Biochemist: The target is leukocyte-associated immunoglobulin-like receptor 1, isoform X3, from gibbons (Hylobatidae), an inhibitory receptor of immune cells that recognises collagen. The binder is a 93-residue minibinder.

Target sequence: MSPHPTALLGLVLCLAQTINTREGALPRPSILAEPGTVIPLGSHVTFVCRGPAGVQTFRLETESRSKYSDTNNVSQASPSESEARFHVDSVSEDSAGRYFCLYLKSSRWSGHSDFLELQVKGTVPGTEASGFDAP

Starting binder sequence: GGDDEYFLEVTFPVRLKEDVENAPEALARFLKRAARRLVERRQPGLPAEFLAKVKPDEKAGGRVYNVRVTVQSERPFAFSAADLAAELLRALQ

Predicted structure:
């Protein structure tokens, strides 16, 4: 019986002098919604993501990970805190659902925030499936 | 909660002795398995994710791949990235 191909992964290495290691921690971001988490159909909502200083990019994403939005328009809320805002001018039934943030800092993505559930009030006849519907 | 995301990362080149079908995928699976064995041995029960990115080295002769292995967890590691590097290298011997 022939040896399996994986036994042939014997390697040459420029081992010790070319190995780079990194380790550390990235704090989890936070998420909130303004003016709140229950929004009338057709009204506006702003998601606010916060993380440590020096964030390059924030990402707002749905729980299903079917839709996401990135922004580099990051403000320094304080010397130790970055913030980004994601505006939804007119919520639809597709806007309802659970959202989270994460951020990119030093070429590494953070873990994600707690989930925030957006509820949309005031349904219209013929309502379709929910989801993130960005302009 | 507000728990941090902890990570260990090891980056190194690998030269294969022969052509391997779908080498980047095979290397990634192999290295992730080795990283998982280390976690299971040193810190049983640690919730961890294992990622490996493998790309051919465009400037080197054939069969050289640049590898980045990352282990991430919501809990602190009881061992270092150097320990991870040693395990990966041992597994490739």
């Amino acid at each position: 019986m022939s040896p399996h191909p994986t036994a042939l992964l014997g390697l040459v290495l420029c081992l010790a002098q070319t190995i780079n290691t990194r380790e550390g921690a990235l704090p989890r971001p936070s998420i909130l919604a303004e003016p709140g988490t229950v929004i009338p159909l057709g009204s506006h909502v702003t998601f606010v993501c916060r993380g440590p200083a020096g964030v390059q990019t924030f990402r707002l994403e749905t729980e299903s990970r079917s839709k996401y939005s990135d922004t580099n328009n990051v403000s320094q809320a304080s010397p130790s805190e970055s913030e980004a805002r994601f505006h939804v001018d007119s919520v639809s039934e597709d806007s309802a659902g659970r959202y989270f943030c994460l951020y990119l800092k030093s070429s590494r993505w953070s873990g994600h925030s707690d989930f925030l559930e957006l509820q949309v009030k005031g349904t219209v006849p013929g309502t379709e499936a929910s989801g993130f519907d960005a302009p | 909660g507000g728990d941090d995301e902890y990570f260990l990362e090891v980056t190194f080149p690998v030269r294969l002795k022969e052509d391997v079908e779908n080498a980047p995928e095979a290397l990634a699976r192999f290295l992730k398995r080795a990283a998982r064995r280390l976690v299971e041995r040193r810190q049983p029960g640690l919730p961890a994710e294992f990622l490996a990115k493998v790309k051919p080295d465009e400037k080197a002769g054939g069969r050289v791949y640049n590898v980045r292995v990352t282990v991430q967890s919501e809990r602190p590691f009881a061992f270092s990235a150097a320990d991870l590097a040693a395990e990966l290298l041992r597994a490739l011997q």

Where does the binder sit, and how is any change judged?

Structural biologist: The structures and the verdicts are both computed; nobody has measured binding here. In the starting model, the binder's first strand runs beside the target's N20–P27 stretch. Binder E5, F7, E9 and T11 pair through their backbones with target L26, G24, R22 and N20. F7 also packs across R22–A25 and R108, while E9 forms salt bridges with R22 and R108. Further along, binder F12 meets I19, R15 meets V12, and F30 and L92 cover the greasy L9 and L11.

Biochemist: The first round is G2A+E9K+R15K+A81E: two changes in the first strand, one in the loop before it, one in helix 2. What happens?

Structural biologist: The modelled interface deteriorates, so the parent stays the starting design. E9 was bridging R22 and R108, and A81 was packing on T21 and E23; the variant has no dependable placement to compare. A likely factor is charge, since K9 would bring a positive group to two arginines. The four changes can't be separated.

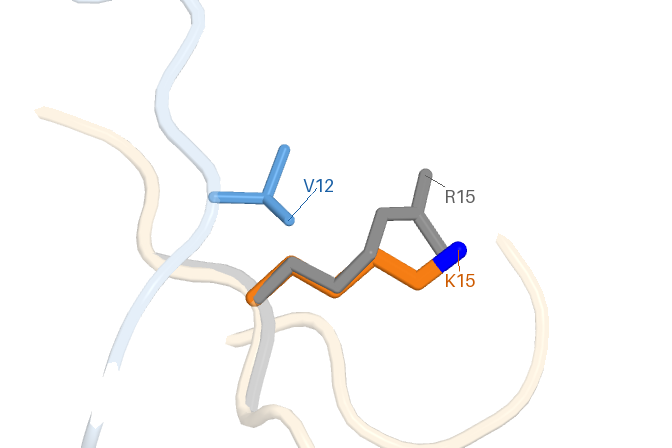
Close-up of R15K with target V12; in this and later close-ups the old side chain is gray, the new one orange and the target blue. These views use one predicted model apiece and draw its polar contacts as dashes; the discussion ignores those that don't recur across predictions.

Biochemist: Next, on the same parent, D3W+F7D+R15M+E18W. F7 is mid-strand; D3 and E18 are in loops.

Structural biologist: The modelled interface deteriorates again, and the parent is unchanged. D3 only grazed R28 and E18 had no steady partner, whereas F7 covered R22, E23, G24, A25 and R108. Aspartate is small and charged, so it probably can't replace that aromatic surface. The variant's own contacts can't be read reliably.

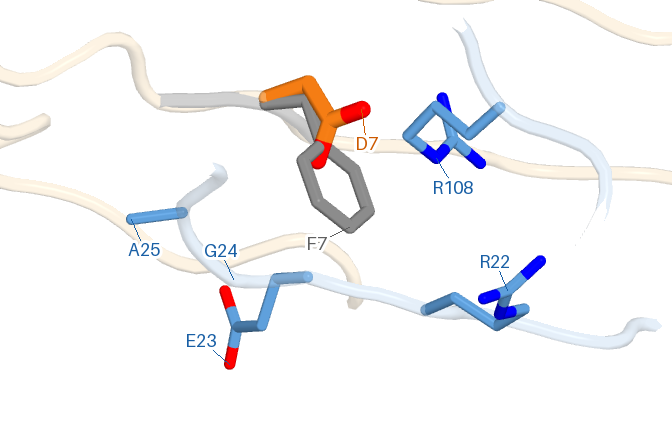
Close-up of F7D with target R22, E23, G24, A25 and R108.

Biochemist: What if both strand positions stay hydrophobic, as in F7L+F12M?

Structural biologist: That is also a loss, and the parent stands. F7 had its broad packing and F12 sat on I19, but the new pair gives no trustworthy pose. Both replacements are hydrophobic, so greasiness alone seems insufficient; the missing aromatic rings may matter. Which position costs more is unknown.

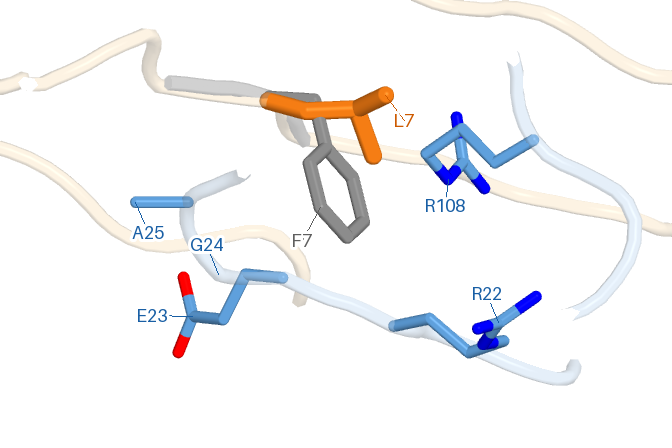
Close-up of F7L with target R22, E23, G24, A25 and R108.

Biochemist: Then two loop positions, D3E+E18N?

Structural biologist: The modelled interface holds level, so the parent is kept. E3 still only brushes R28, now with G111 as well, and N18 is as idle as E18 was. Elsewhere, D4's side chain gains a hydrogen bond to the backbone of R28, while K17 stops packing on G10. With so little contact at either changed position, a small effect is unsurprising.

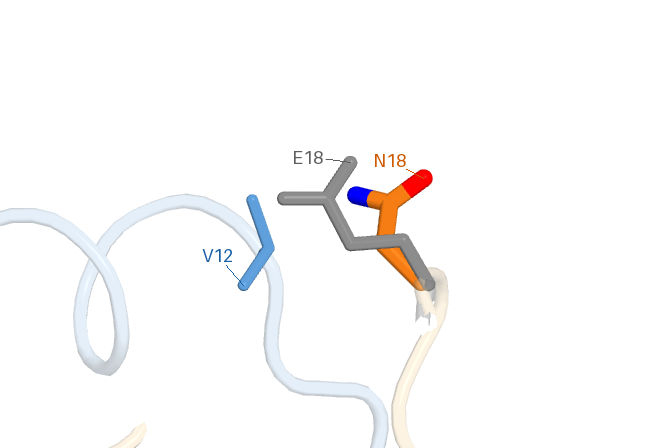
Close-up of E18N with target V12.

Biochemist: D3A+R15M brings back a methionine from the second round, in different company.

Structural biologist: No real change, and no new parent. R15 loses both its packing on V12 and its backbone pairing there, and A3 makes only light contact with R28 and G111. Meanwhile G2 pairs with the backbone of H112, and D4's side chain reaches the backbone of R28. Those gains may offset the losses. R15M therefore looks tolerable, and need not be what hurt the second round.

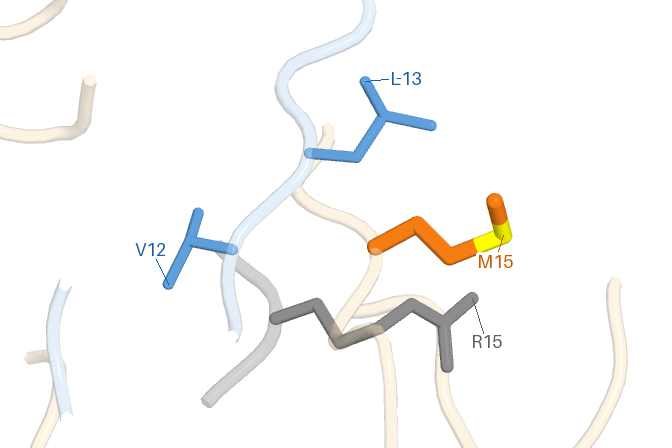
Close-up of R15M with target V12 and L13.

Biochemist: G2P+E5F+T11Q+P13R spreads four changes along the first strand and its leading loop. Your verdict?

Structural biologist: The modelled interface deteriorates; the parent remains the starting design. Before the change, E5 and T11 paired with L26 and N20, E5 also lay on G111, and P13 packed on T18. Afterwards the placement is too uncertain to say which of these survive, so the contacts don't identify a cause.

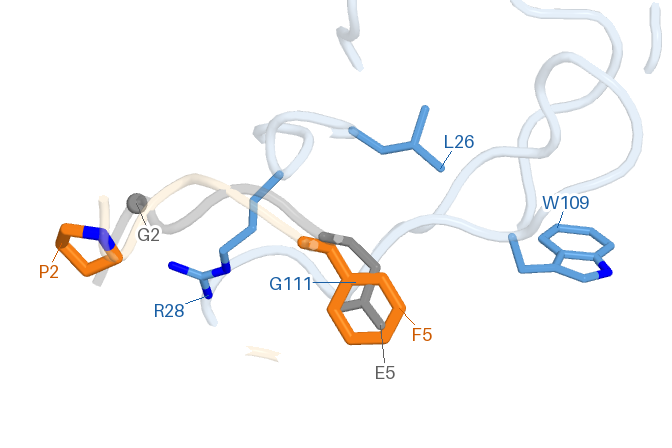
Close-up of E5F and G2P with target L26, R28, W109 and G111.

Biochemist: Position 5 again, now with a small side chain: E5V+V14Q, both in the first strand.

Structural biologist: The modelled interface improves, and this pair becomes the parent. V5 keeps the backbone pairing with L26 and packs on S110 instead of G111. Q14 lightly touches L8, L11 and L15, where V14 touched only L13. V10 loses T21 and K17 loses G10, so the gain isn't simply more contact. An uncharged side chain may suit position 5 better than glutamate, though the two changes arrive together.

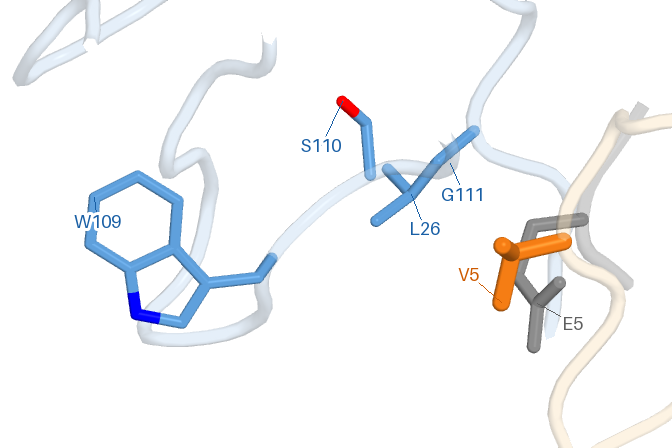
Close-up of E5V with target L26, W109, S110 and G111.

Biochemist: On that new parent, D4E+K17A: one near the start of the strand, one in the loop after it.

Structural biologist: The modelled interface deteriorates, so E5V+V14Q stays the parent. D4 packed on P27 and its side chain bonded to the backbone of R28; E4 packs on A25 instead. A17 gives up a light touch on A7. The whole pose shifts, and V5 loses S110. Aspartate and glutamate carry the same charge, so the longer reach may be what disturbs this edge, but K17A is a confounder.

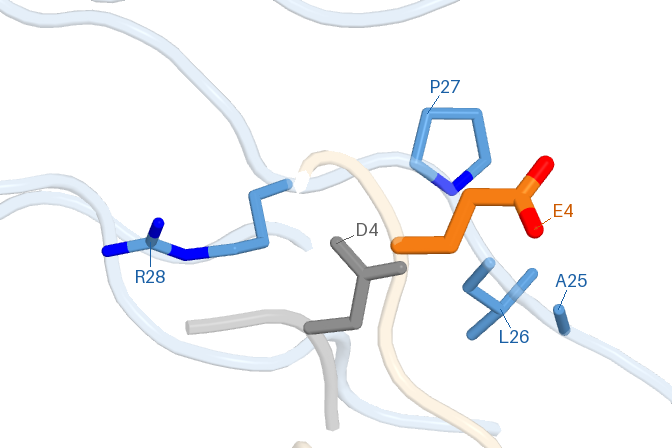
Close-up of D4E with target A25, L26, P27 and R28.

Biochemist: E9H+F12K changes two first-strand residues that both face the target.

Structural biologist: This is a large loss, and the parent holds. E9 had salt bridges to R22 and R108, and F12 packed on I19. Histidine lacks glutamate's negative charge and lysine puts a positive charge against a hydrophobic residue, so both swaps plausibly hurt. The model settles on no reliable pose.

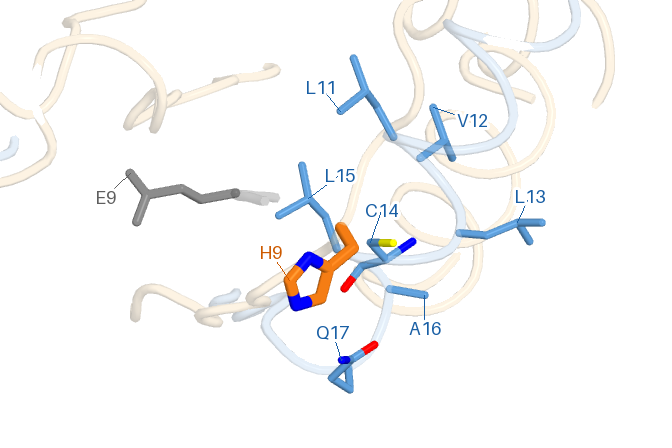
Close-up of E9H with target L11, V12, L13, C14, L15, A16 and Q17.

Biochemist: P13Q+K53M pairs a first-strand position with one in strand 2.

Structural biologist: The modelled interface improves greatly, and both changes join the parent. P13 packed on T18; Q13 pairs with the backbone of Q17. K53 had no steady partner, while M53 packs on E63 and F100. The pose shifts too: D3 pairs with R28, V5 moves from S110 to R28, and F7 trades R108 for S110. E9 loses its bridge to R108 but keeps R22. Methionine's long, uncharged chain probably suits F100, though the credit can't be divided.

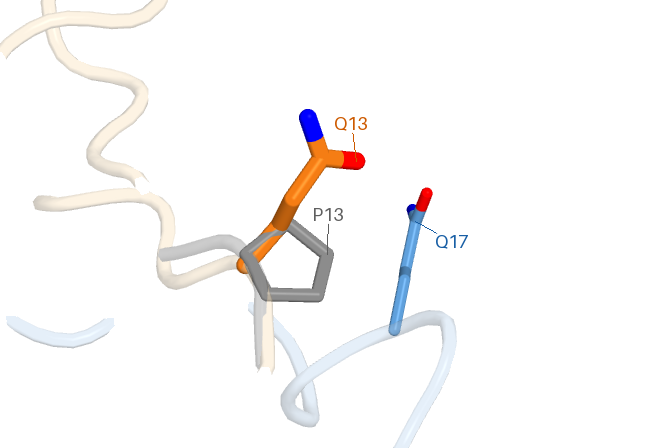
Close-up of P13Q with target Q17.

Biochemist: Now K17A+K55L, removing one lysine from the loop and another from strand 2.

Structural biologist: The modelled interface deteriorates badly, so the parent is unchanged. K17 had paired with the backbone of L11 and packed on L11 and L13; A17 holds nothing steady. K55 only skimmed S66, and L55 finds no steady contact. M53 also loses E63. Alanine's short side chain probably leaves the L11–L13 surface uncovered.

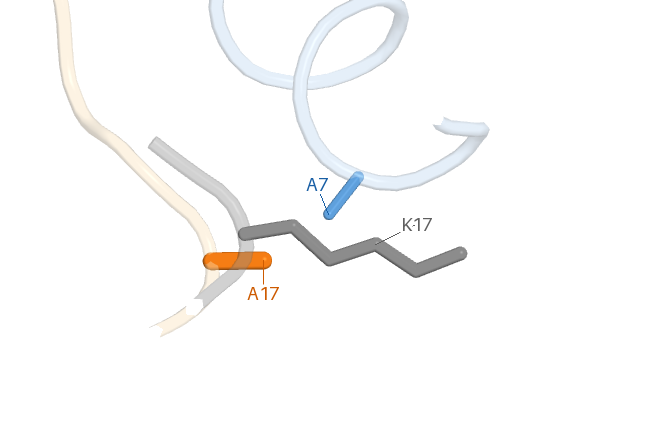
Close-up of K17A with target A7.

Biochemist: G2P+D4E+F30L+L38A revisits positions 2 and 4 and adds two in helix 1.

Structural biologist: The modelled interface improves, and all four changes are carried forward. P2 packs on P27, where G2 had no steady contact. E4 keeps D4's packing on L26 and P27, unlike in its earlier round, so its effect seems to depend on the surroundings. L30 keeps L9 and adds T6; position 38 touches nothing steadily before or after. Nearby, Q14 packs on L13, and R15 and K17 pair with the backbones of C14 and V12. No single change can claim the gain.

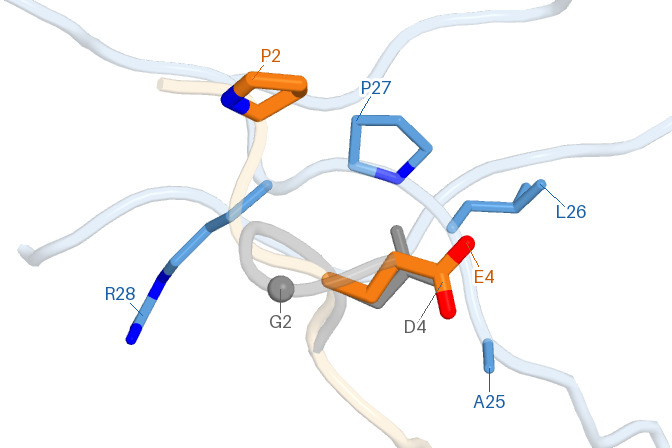
Close-up of D4E and G2P with target A25, L26, P27 and R28.

Biochemist: Q14E+K55L puts a charge at position 14 and tries leucine at 55 once more.

Structural biologist: The modelled interface deteriorates, and the parent stands. Q14 packed on L13, and its side chain bonded to the backbone of C14; E14 only grazes C14, L15 and A16. L55 still packs on S66 and adds R65. R33 gains P5, but E18 loses V12, and V20 and A26 both lose L9. A charged group is probably a poor fit for this largely nonpolar stretch.

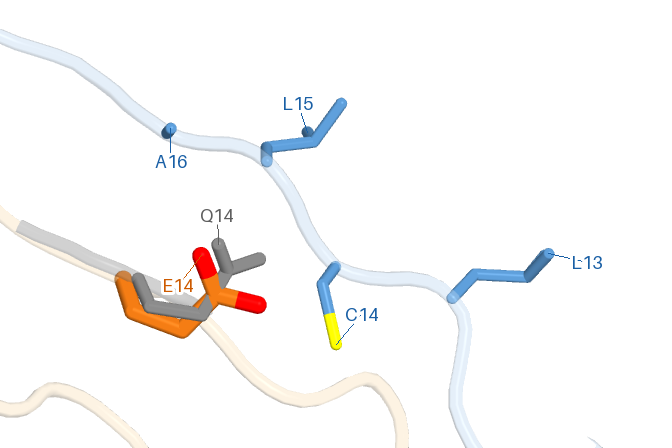
Close-up of Q14E with target L13, C14, L15 and A16.

Biochemist: Y6E+F7M+F79W+L92I alters two strand neighbours, a loop residue and one in helix 2.

Structural biologist: A large loss, so the parent stays put. M7 keeps the backbone pairing with G24 but drops F7's packing on R22, E23, G24, S110 and G111. E6 merely brushes G24 and A25, where Y6 packed on A25. W79 and I92 keep their predecessors' contacts with E23 and L13. L27 loses L9, and A81 loses its backbone bond to E23. Losing aromatic surface at 6 and 7 is the likeliest cause.

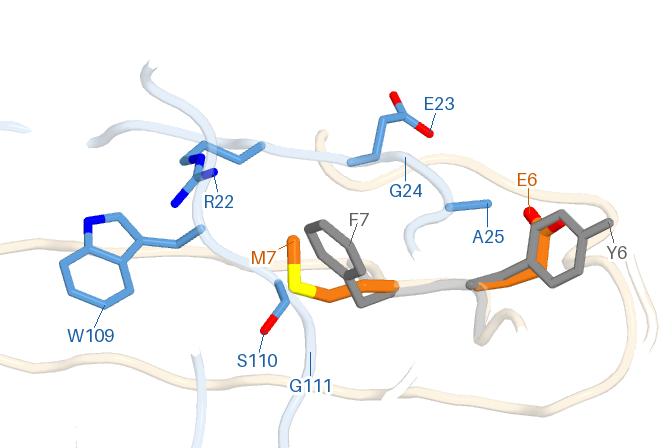
Close-up of F7M and Y6E with target R22, E23, G24, A25, W109, S110 and G111.

Biochemist: And D3E+T11R?

Structural biologist: The modelled interface is essentially unchanged, and the parent is retained. Both residues keep their backbone pairings, position 3 with R28 and position 11 with N20. V10 picks up T21 and K17 picks up C14. Since the changed positions work through their backbones, their side chains may matter little.

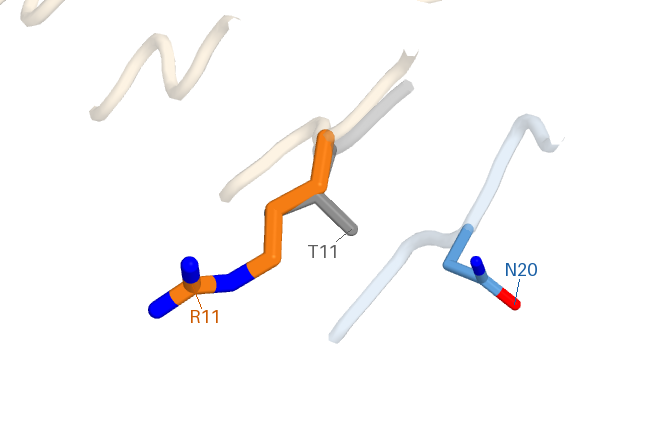
Close-up of T11R with target N20.

Biochemist: V5Y+A26T+A82T+L89M touches the first strand and both helices.

Structural biologist: It comes out about even, so the parent isn't replaced. Y5 keeps L26 and R28 and adds a hydrogen bond to R28. T26 loses A26's packing on L9, T82 still only touches T21, and M89 stays on I19. L51 gains H112, and K55 gains R65 and a side-chain bond to the backbone of E63. Against that, D3 loses its pairing with R28, and E4 loses L26 and P27. Gains and losses seem to balance.

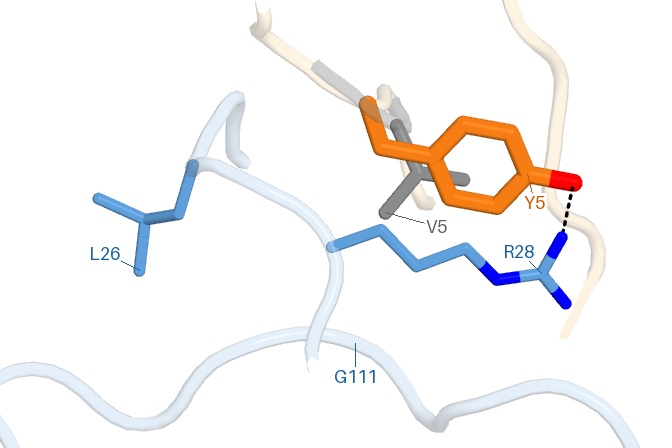
Close-up of V5Y with target L26, R28 and G111.

Biochemist: Which design finishes as the best?

Structural biologist: The parent from the G2P+D4E+F30L+L38A round, which also carries E5V, V14Q, P13Q and K53M. Its modelled interface is far better than the starting one.

Final binder sequence: GPDEVYFLEVTFQQRLKEDVENAPEALARLLKRAARRAVERRQPGLPAEFLAMVKPDEKAGGRVYNVRVTVQSERPFAFSAADLAAELLRALQ

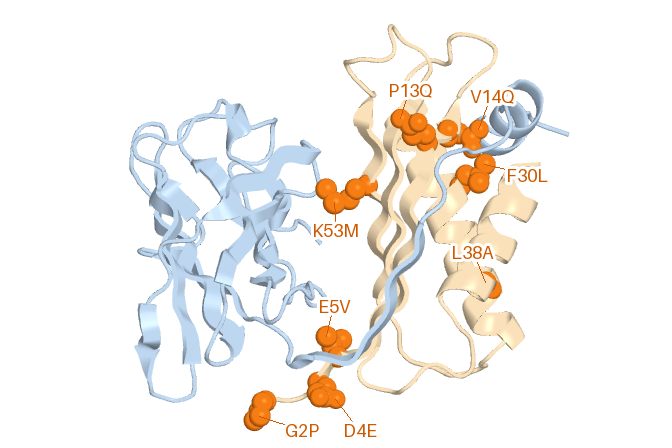
The whole final complex, target pale blue and binder pale orange, with side chains that differ from the start shown as orange spheres.

Biochemist: So what does this target want from a binder?

Structural biologist: The predictions favor a first strand that pairs along N20–R28, with phenylalanine at 7. Aspartate, leucine and methionine there all sit in losing rounds, though never alone. They also favor an aromatic at 12 against I19 and a glutamate at 9 facing R22; lysine and histidine at 9 both accompany losses.

Biochemist: And around that core?

Structural biologist: Valine at 5 and glutamine at 13 and 14 belong to the best design, as do leucine at 30 over T6 and L9 and methionine at 53 by F100. Keep K17, since alanine appears in two losing rounds, and be wary of leucine at 55 for the same reason. Positions 3, 11 and 15 look more forgiving: D3E, D3A, T11R and R15M all appear in level rounds. Avoid positive charge facing R22 or I19, and negative charge at 14. Most of these changes were tested in company, so they are leads to isolate, not settled rules.